Mutating a nanobody against a DUF2442 domain-containing protein

The target, a DUF2442 domain-containing protein: MSLSIKKVIAKPDHLLVIDFENGEQGTLDMKPYLNFGVFKKLQDQNEFEQVRVAFDTIEWPSGADLDPEFVYNKATRVVQVAT

The starting nanobody, numbered sequentially along its chain: QVQLVETGGGLVQPGGSLRLSCTASGFTVSDRSMNWVRQAPGKGLEWLSGIYRRRGRTYYADSVKGRFTISRDNAKNTLYLQMNSLQPDDTAVYFCAKSELGALYSDAELQFLDYWGQGTQVTVSS

Predicted starting complex, target first:
């Protein structure tokens, strides 16, 4: 089962919705990390929204990226239930 | 099990050079962001350099930029730190460490280093 990220969508308030290749979906709150290094640029919502999947993880044009294990371990898993 | 083992430390004269090695087991070094950190006697930890997983982008603290070079050999699963123009204030224990956050740039981010080697002593003295 792969830790690779299949899809990412940036949301308001620096949240990411992430689909993993193993079929899981999670939400990652990026706010705790925005005071560190290159991630400071992502405080700007316009920069944050430019996130993309690159190979097996996510990255921003600014040069920020995340270890896929980090994303997998920190994302809150939410089973989506149709109402 | 993840293990990191540093070697290559020793005594060197001012102006000299030394290459440190860090051999990893339990993971592939090119699949993770790897870092070098040092601790001088009586001082806190200082982040020195990192190499980003896969494409191998490299980053350096200003204190060592131009003198130190991080690299890796994926066939040997080994991380290197080439240290040139060494001075007495480079005397420290040098550690390699694996990062869980891919873009370390300063000492404030050391909390994201989840596995560490035992360290190797470098002493620069005339």
């Amino acid at each position: 089962m792969s830790l690779s990220i299949k899809k990412v969508i940036a949301k308001p308030d620096h949240l990411l919705v992430i689909d993993f290749e193993n079929g899981e979906q999670g939400t990652l709150d990026m706010k705790p990390y925005l005071n560190f290094g290159v991630f400071k640029k992502l405080q700007d919502q316009n920069e944050f929204e430019q996130v993309r999947v690159a190979f097996d993880t996510i990255e921003w044009p600014s040069g920020a990226d995340l270890d896929p294990e980090f994303v997998y371990n920190k994302a809150t898993r939410v089973v989506q239930v149709a109402t | 099990q993840v293990q990191l083992v540093e070697t290559g430390g020793g005594l060197v004269q001012p102006g000299g050079s030394l290459r440190l090695s860090c051999t990893a087991s339990g993971f592939t070094v090119s699949d993770r962001s790897m870092n070098w950190v040092r601790q001088a006697p009586g001082k806190g930890l200082e982040w020195l350099s990192g190499i980003y997983r896969r494409r191998g982008r490299t980053y350096y603290a200003d204190s060592v930029k131009g003198r130190f070079t991080i690299s890796r050999d994926n066939a040997k699963n080994t991380l290197y730190l080439q240290m040139n123009s060494l001075q007495p204030d480079d005397t420290a224990v040098y550690f390699c460490a694996k990062s869980e956050l891919g873009a370390l740039y300063s000492d404030a981010e050391l909390q994201f280093l989840d596995y560490w080697g035992q360290g190797t002593q470098v002493t620069v003295s005339s």

All structures and effects described here are computed predictions, untested by experiment.

What does E100M, in the nanobody's CDR3, do in the first round? It is predicted to be neutral, and the starting design remains the incumbent. Glu100 rests against target Phe70, but the mutant cannot be placed reliably on the target, so methionine's contacts are unknown.

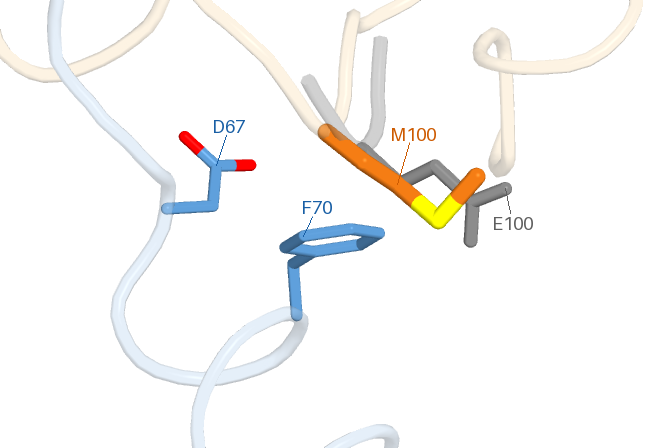
E100M is shown with the old side chain in gray, the new one in orange, and target Asp67 and Phe70 in blue. In every panel, a dashed line is a polar contact in that particular model; the description keeps to bonds found in a majority of the models.

How does R32Y+L101I+A103S fare? It brings a large predicted gain and becomes the incumbent. In CDR1, Tyr32 replaces arginine's salt bridge to target Glu69 with a hydrogen bond. In CDR3, Ile101 keeps leucine's hydrophobic contacts with target Phe39, Leu66 and Phe70 and adds a backbone-to-backbone hydrogen bond with target Asp67. Where Ala103 only grazed the surface, Ser103 hydrogen-bonds to target Asp65 through both backbone and hydroxyl. This round alone cannot apportion the credit.

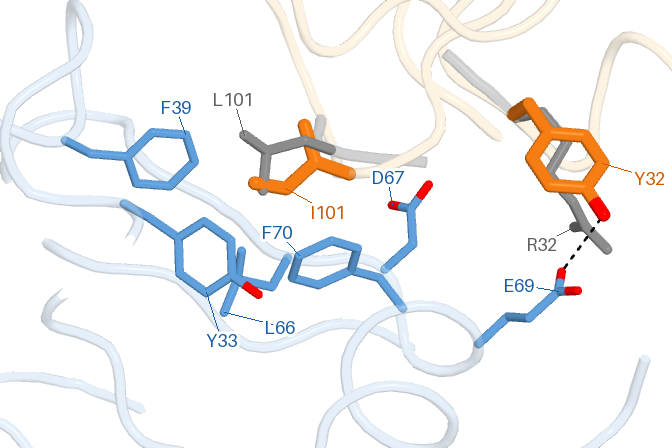
L101I and R32Y are shown with target Tyr33, Phe39, Leu66, Asp67, Glu69 and Phe70.

What does E100M do on this new background? Predicted binding is much weaker. Glu100 now only brushes target Phe70, and the mutant has no dependable placement, so the contacts do not explain the loss.

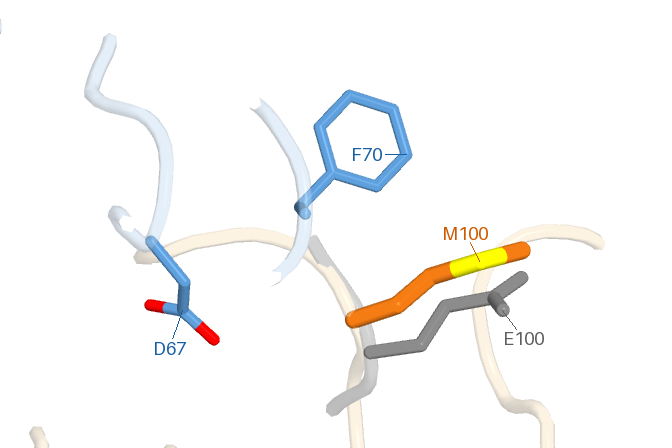
E100M is shown with target Asp67 and Phe70.

What if Y32R restores the original CDR1 residue? The reversal is predicted to be neutral, and Tyr32 stays. Arg32 lies against target Glu69 in place of tyrosine's hydrogen bond, while binder Arg53 gains a salt bridge to that glutamate and binder Arg55 leaves target Phe55. Tyrosine therefore seems unnecessary for the earlier gain.

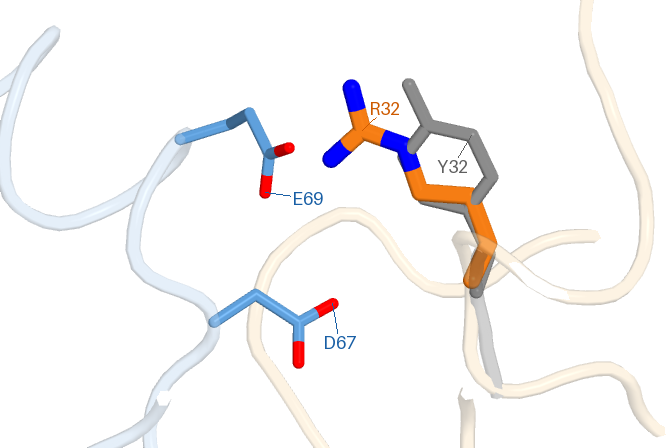
Y32R is shown with target Asp67 and Glu69.

How does Y32R+Y105F+A108D compare with the incumbent? Predicted binding is about the same, and nothing is carried forward. Binder Arg32 and Arg53 both form salt bridges with target Glu69. In CDR3, Phe105 preserves tyrosine's packing against target Val38 and Gly63 but loses its hydrogen bond to the Gly63 backbone, suggesting that the hydroxyl is dispensable here. Asp108, like alanine, hardly reaches target Phe36 and Gly37.

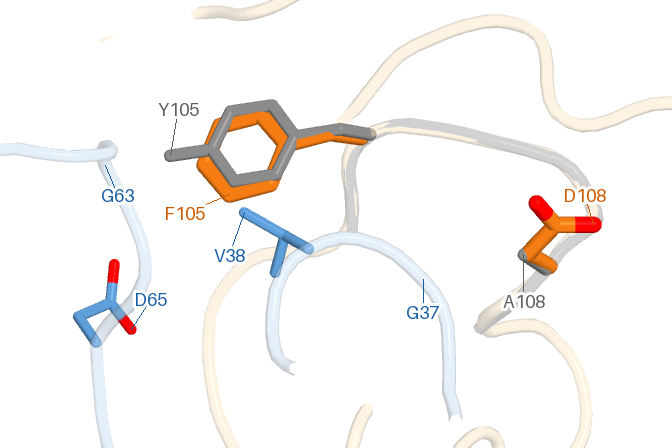
Y105F and A108D are shown with target Gly37, Val38, Gly63 and Asp65.

What follows from S103Y? It is expected to reduce affinity sharply. Ser103 hydrogen-bonds to target Asp65, whereas the mutant finds no convincing binding mode. A bulky ring probably cannot fit where the small serine approaches the carboxylate.

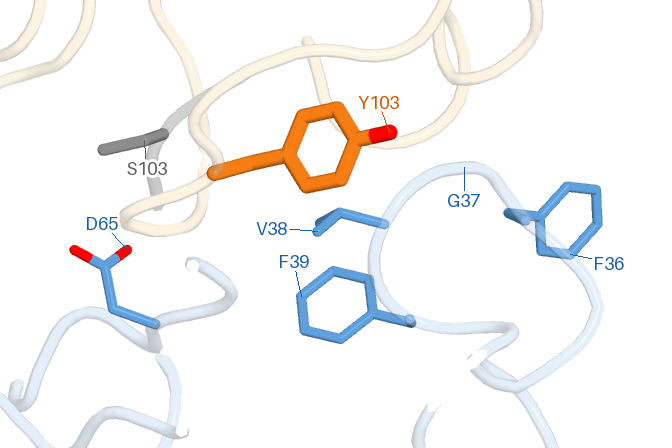
S103Y is shown with target Phe36, Gly37, Val38, Phe39 and Asp65.

What is the effect of Y52R+I101L+Q111F? The result is a large predicted loss. In the incumbent, CDR2's Tyr52 hydrogen-bonds to target Thr57 and leans on target Asp65, Ile101 occupies the hydrophobic patch, and CDR3's Gln111 meets target Phe36. With all three changed and no trustworthy complex, this round singles out no culprit.

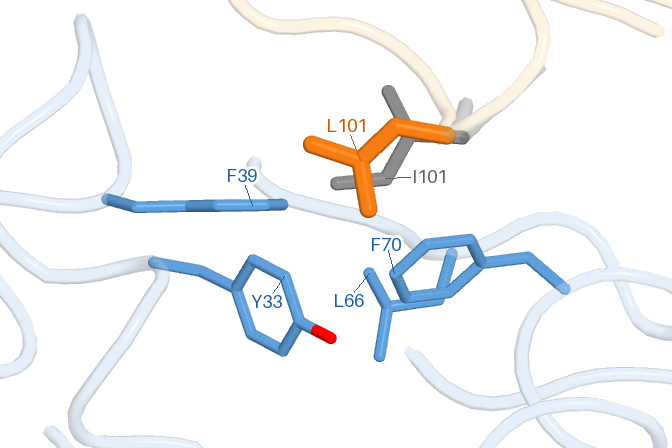
I101L, one of this round's mutations, is shown with target Tyr33, Phe39, Leu66 and Phe70.

And I101L alone? It is predicted to impair binding severely. Ile101 nestles against target Phe39, Leu66 and Phe70 and bonds to the target's Asp67 backbone, but the leucine variant's placement is uncertain. Since the two residues are isomers, shape is the likely cause: isoleucine branches nearer the backbone and may hold it in position for that bond. This reversal supports a major role for L101I in the second round.

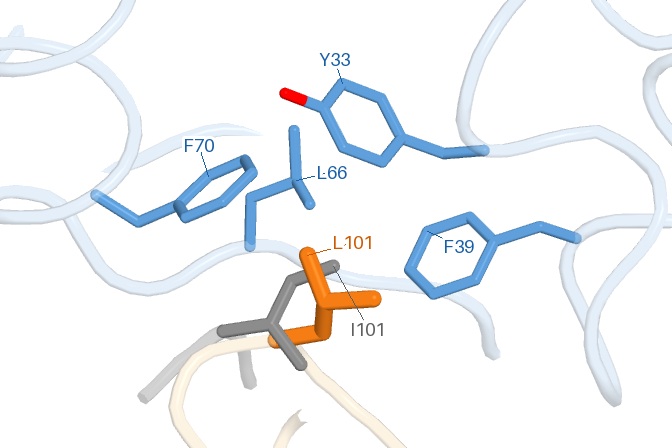
I101L is shown with target Tyr33, Phe39, Leu66 and Phe70.

Where does Y52N+Y105F+A108V lead? Predicted binding is weaker. The short Asn52 loses tyrosine's bond to target Thr57 and scarcely reaches target Asp65. Phe105 keeps the ring packing without the hydrogen bond, and Val108 gains contact with target Phe36. Elsewhere, binder Arg53 loses its salt bridge to target Asp67, and binder Phe112 leaves target Phe39. Y105F was tolerated earlier, so suspicion falls on the other two mutations.

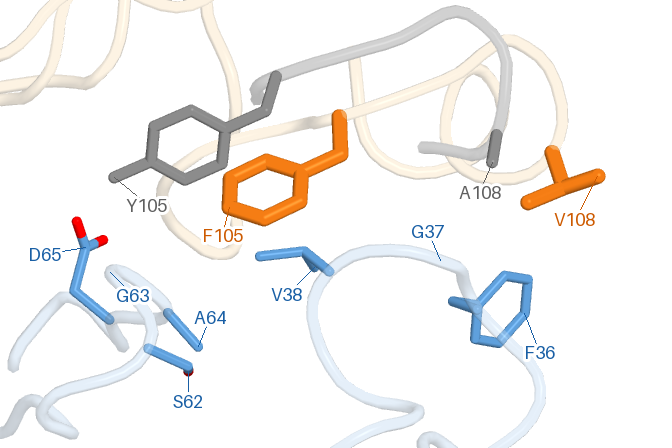
Y105F and A108V are shown with target Phe36, Gly37, Val38 and Ser62 through Asp65.

What happens with Y105L? It is predicted to be strongly deleterious. Tyr105 covers target Val38 and Gly63 and bonds to the latter's backbone, while the mutant cannot be positioned with confidence. Because phenylalanine can preserve that packing, the flat ring seems to offer something that branched leucine lacks.

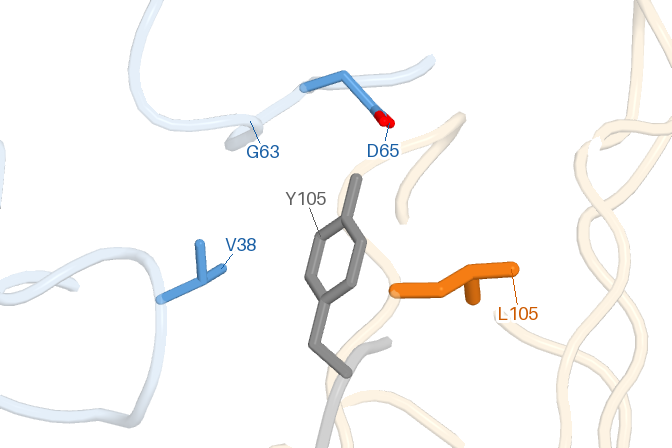
Y105L, laid onto the incumbent's pose, is shown with target Val38, Gly63 and Asp65.

How does S33R, in CDR1, turn out? It gives a large predicted loss. Binder Ser33 only skims target Asp67, and although arginine could in principle pair with that acid, no reliable complex emerges. Crowding is possible, but the contacts leave the cause open.

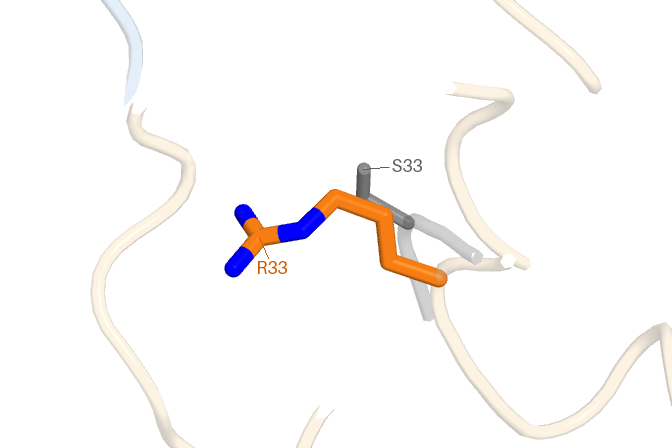
S33R is shown with no target residue close enough to be drawn.

What does Y52Q+Y105F+E109A do? It is expected to reduce affinity greatly. Gln52 trades tyrosine's contacts for a hydrogen bond to target Asp65. CDR3's Glu109 had lain against target Gly37 and Val38 and bonded to the Val38 backbone; now neither Ala109 nor Phe105 holds a lasting contact. Binder Leu104 and Ala108 meet target Phe36 instead, suggesting that the loop rearranges after losing an anchor.

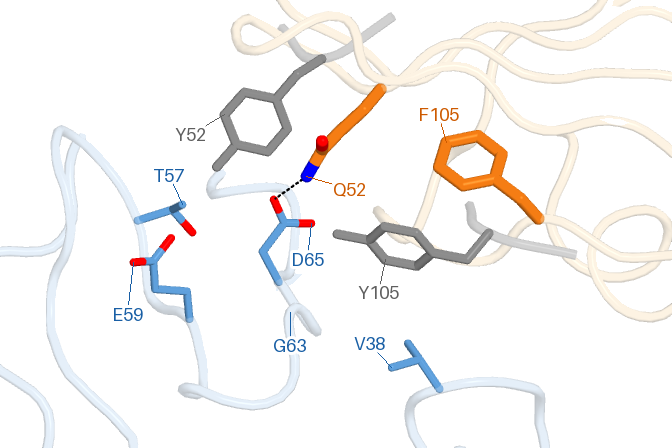
Y52Q and Y105F are shown with target Val38, Thr57, Glu59, Gly63 and Asp65.

What about S33R+A108T+E109H? Predicted binding is far weaker. Binder Ser33 and Ala108 made only glancing contacts, whereas Glu109 bonded to the target's Val38 backbone; none of their replacements can be located reliably. S33R caused a large predicted loss alone, so this round says little about its companions.

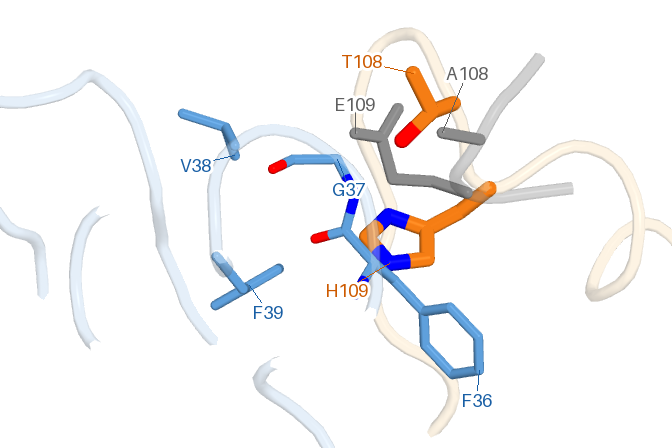
E109H and A108T are shown with target Phe36, Gly37, Val38 and Phe39.

How does the design respond to I101E+S103K+F112Y? The combination is predicted to be highly deleterious. No credible complex results, so any explanation is inference. Glu101 would bring charge into isoleucine's hydrophobic patch, Lys103 may be too long to copy serine's bonding to target Asp65, and Tyr112 adds a hydroxyl to a CDR3 ring that sat among target Tyr33, Phe36 and Phe39.

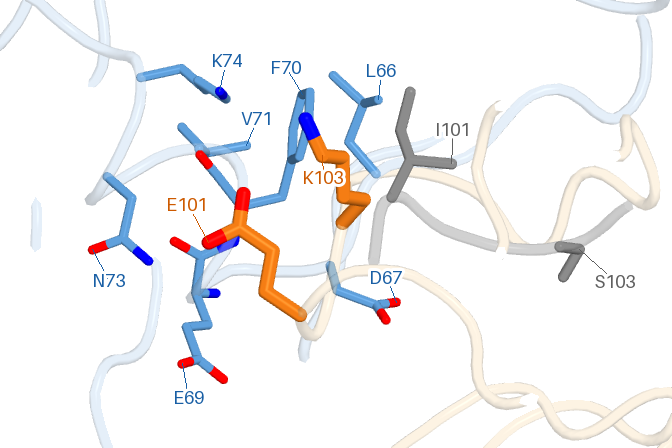
I101E and S103K, laid onto the incumbent's pose, are shown with target residues including Leu66, Asp67, Glu69 and Phe70.

What does Y52Q do alone? It is predicted to improve binding, and this variant becomes the incumbent. Tyr52 bonded to target Thr57 and merely leaned on target Asp65; Gln52 hydrogen-bonds to that aspartate. Its amide plausibly suits the carboxylate and spans a gap that the shorter asparagine could not. Binder Tyr32 also gains packing against target Glu69, although binder Arg53 loses its salt bridge to target Asp67.

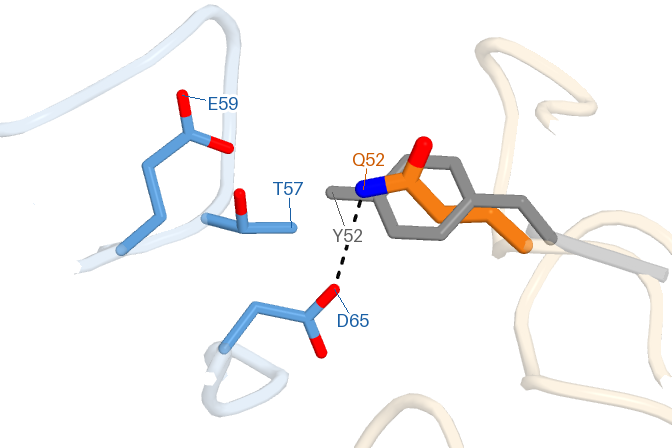
Y52Q is shown with target Thr57, Glu59 and Asp65.

What comes of adding A108D? Predicted affinity is essentially unchanged, and Ala108 stays. Either side chain only grazes target Phe36 and Gly37, so the added charge probably remains exposed to water.

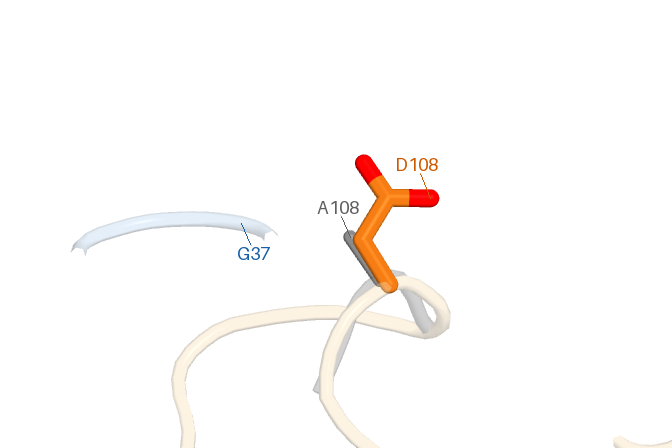
A108D is shown with target Gly37.

How does Y32R+Y105F+E109A perform? It produces a large predicted loss. Arg32 forms salt bridges with target Asp67 and Glu69, but binder positions 105 and 109 lose their hold around target Val38. The nanobody shifts, bringing its Arg55 near the like-charged target Arg52 and drawing its Phe112 away from target Phe39. The other two mutations were tolerated together earlier, so E109A is the likeliest cause, though it is never tested apart from Y105F.

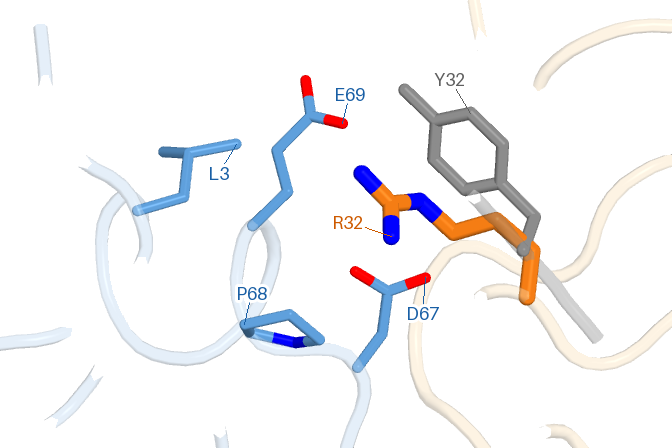
Y32R is shown with target Leu3, Asp67, Pro68 and Glu69.

The best design overall carries R32Y+Y52Q+L101I+A103S. Its predicted binding is much stronger than the starting nanobody's, and its interface is modelled with moderate confidence.

Its sequence is: QVQLVETGGGLVQPGGSLRLSCTASGFTVSDYSMNWVRQAPGKGLEWLSGIQRRRGRTYYADSVKGRFTISRDNAKNTLYLQMNSLQPDDTAVYFCAKSEIGSLYSDAELQFLDYWGQGTQVTVSS

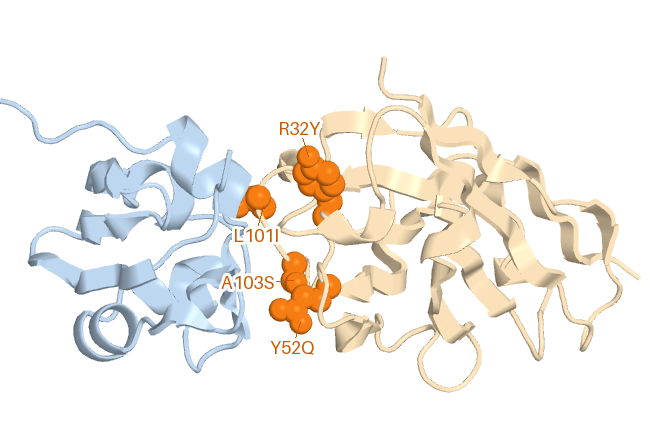
The final complex is shown with the target in pale blue, the binder in pale orange and the side chains that differ from the start as orange spheres.

Against this target, the predictions favor a CDR3 fitted closely to the hydrophobic surface. That means isoleucine at binder position 101 against target Phe39, Leu66 and Phe70, and an aromatic ring at 105 against target Val38 and Gly63. Binder Gln111 and Phe112 complete the packing around target Phe36, though neither is varied alone.

Among polar contacts, they favor a small serine at binder position 103 and glutamine at 52, both bonding to target Asp65, and glutamate at 109 to hold the target's Val38 backbone. The unvaried CDR2 arginines complement the target's acids: Arg53 and Arg54 pair with target Asp56, and Arg55 and Arg57 with target Glu59. Binder position 32 accepts tyrosine or arginine, and 108 alanine or aspartate. The predictions argue against leucine at 101 or 105, tyrosine at 103, arginine at 33, methionine at 100 in the improved design, and probably alanine at 109.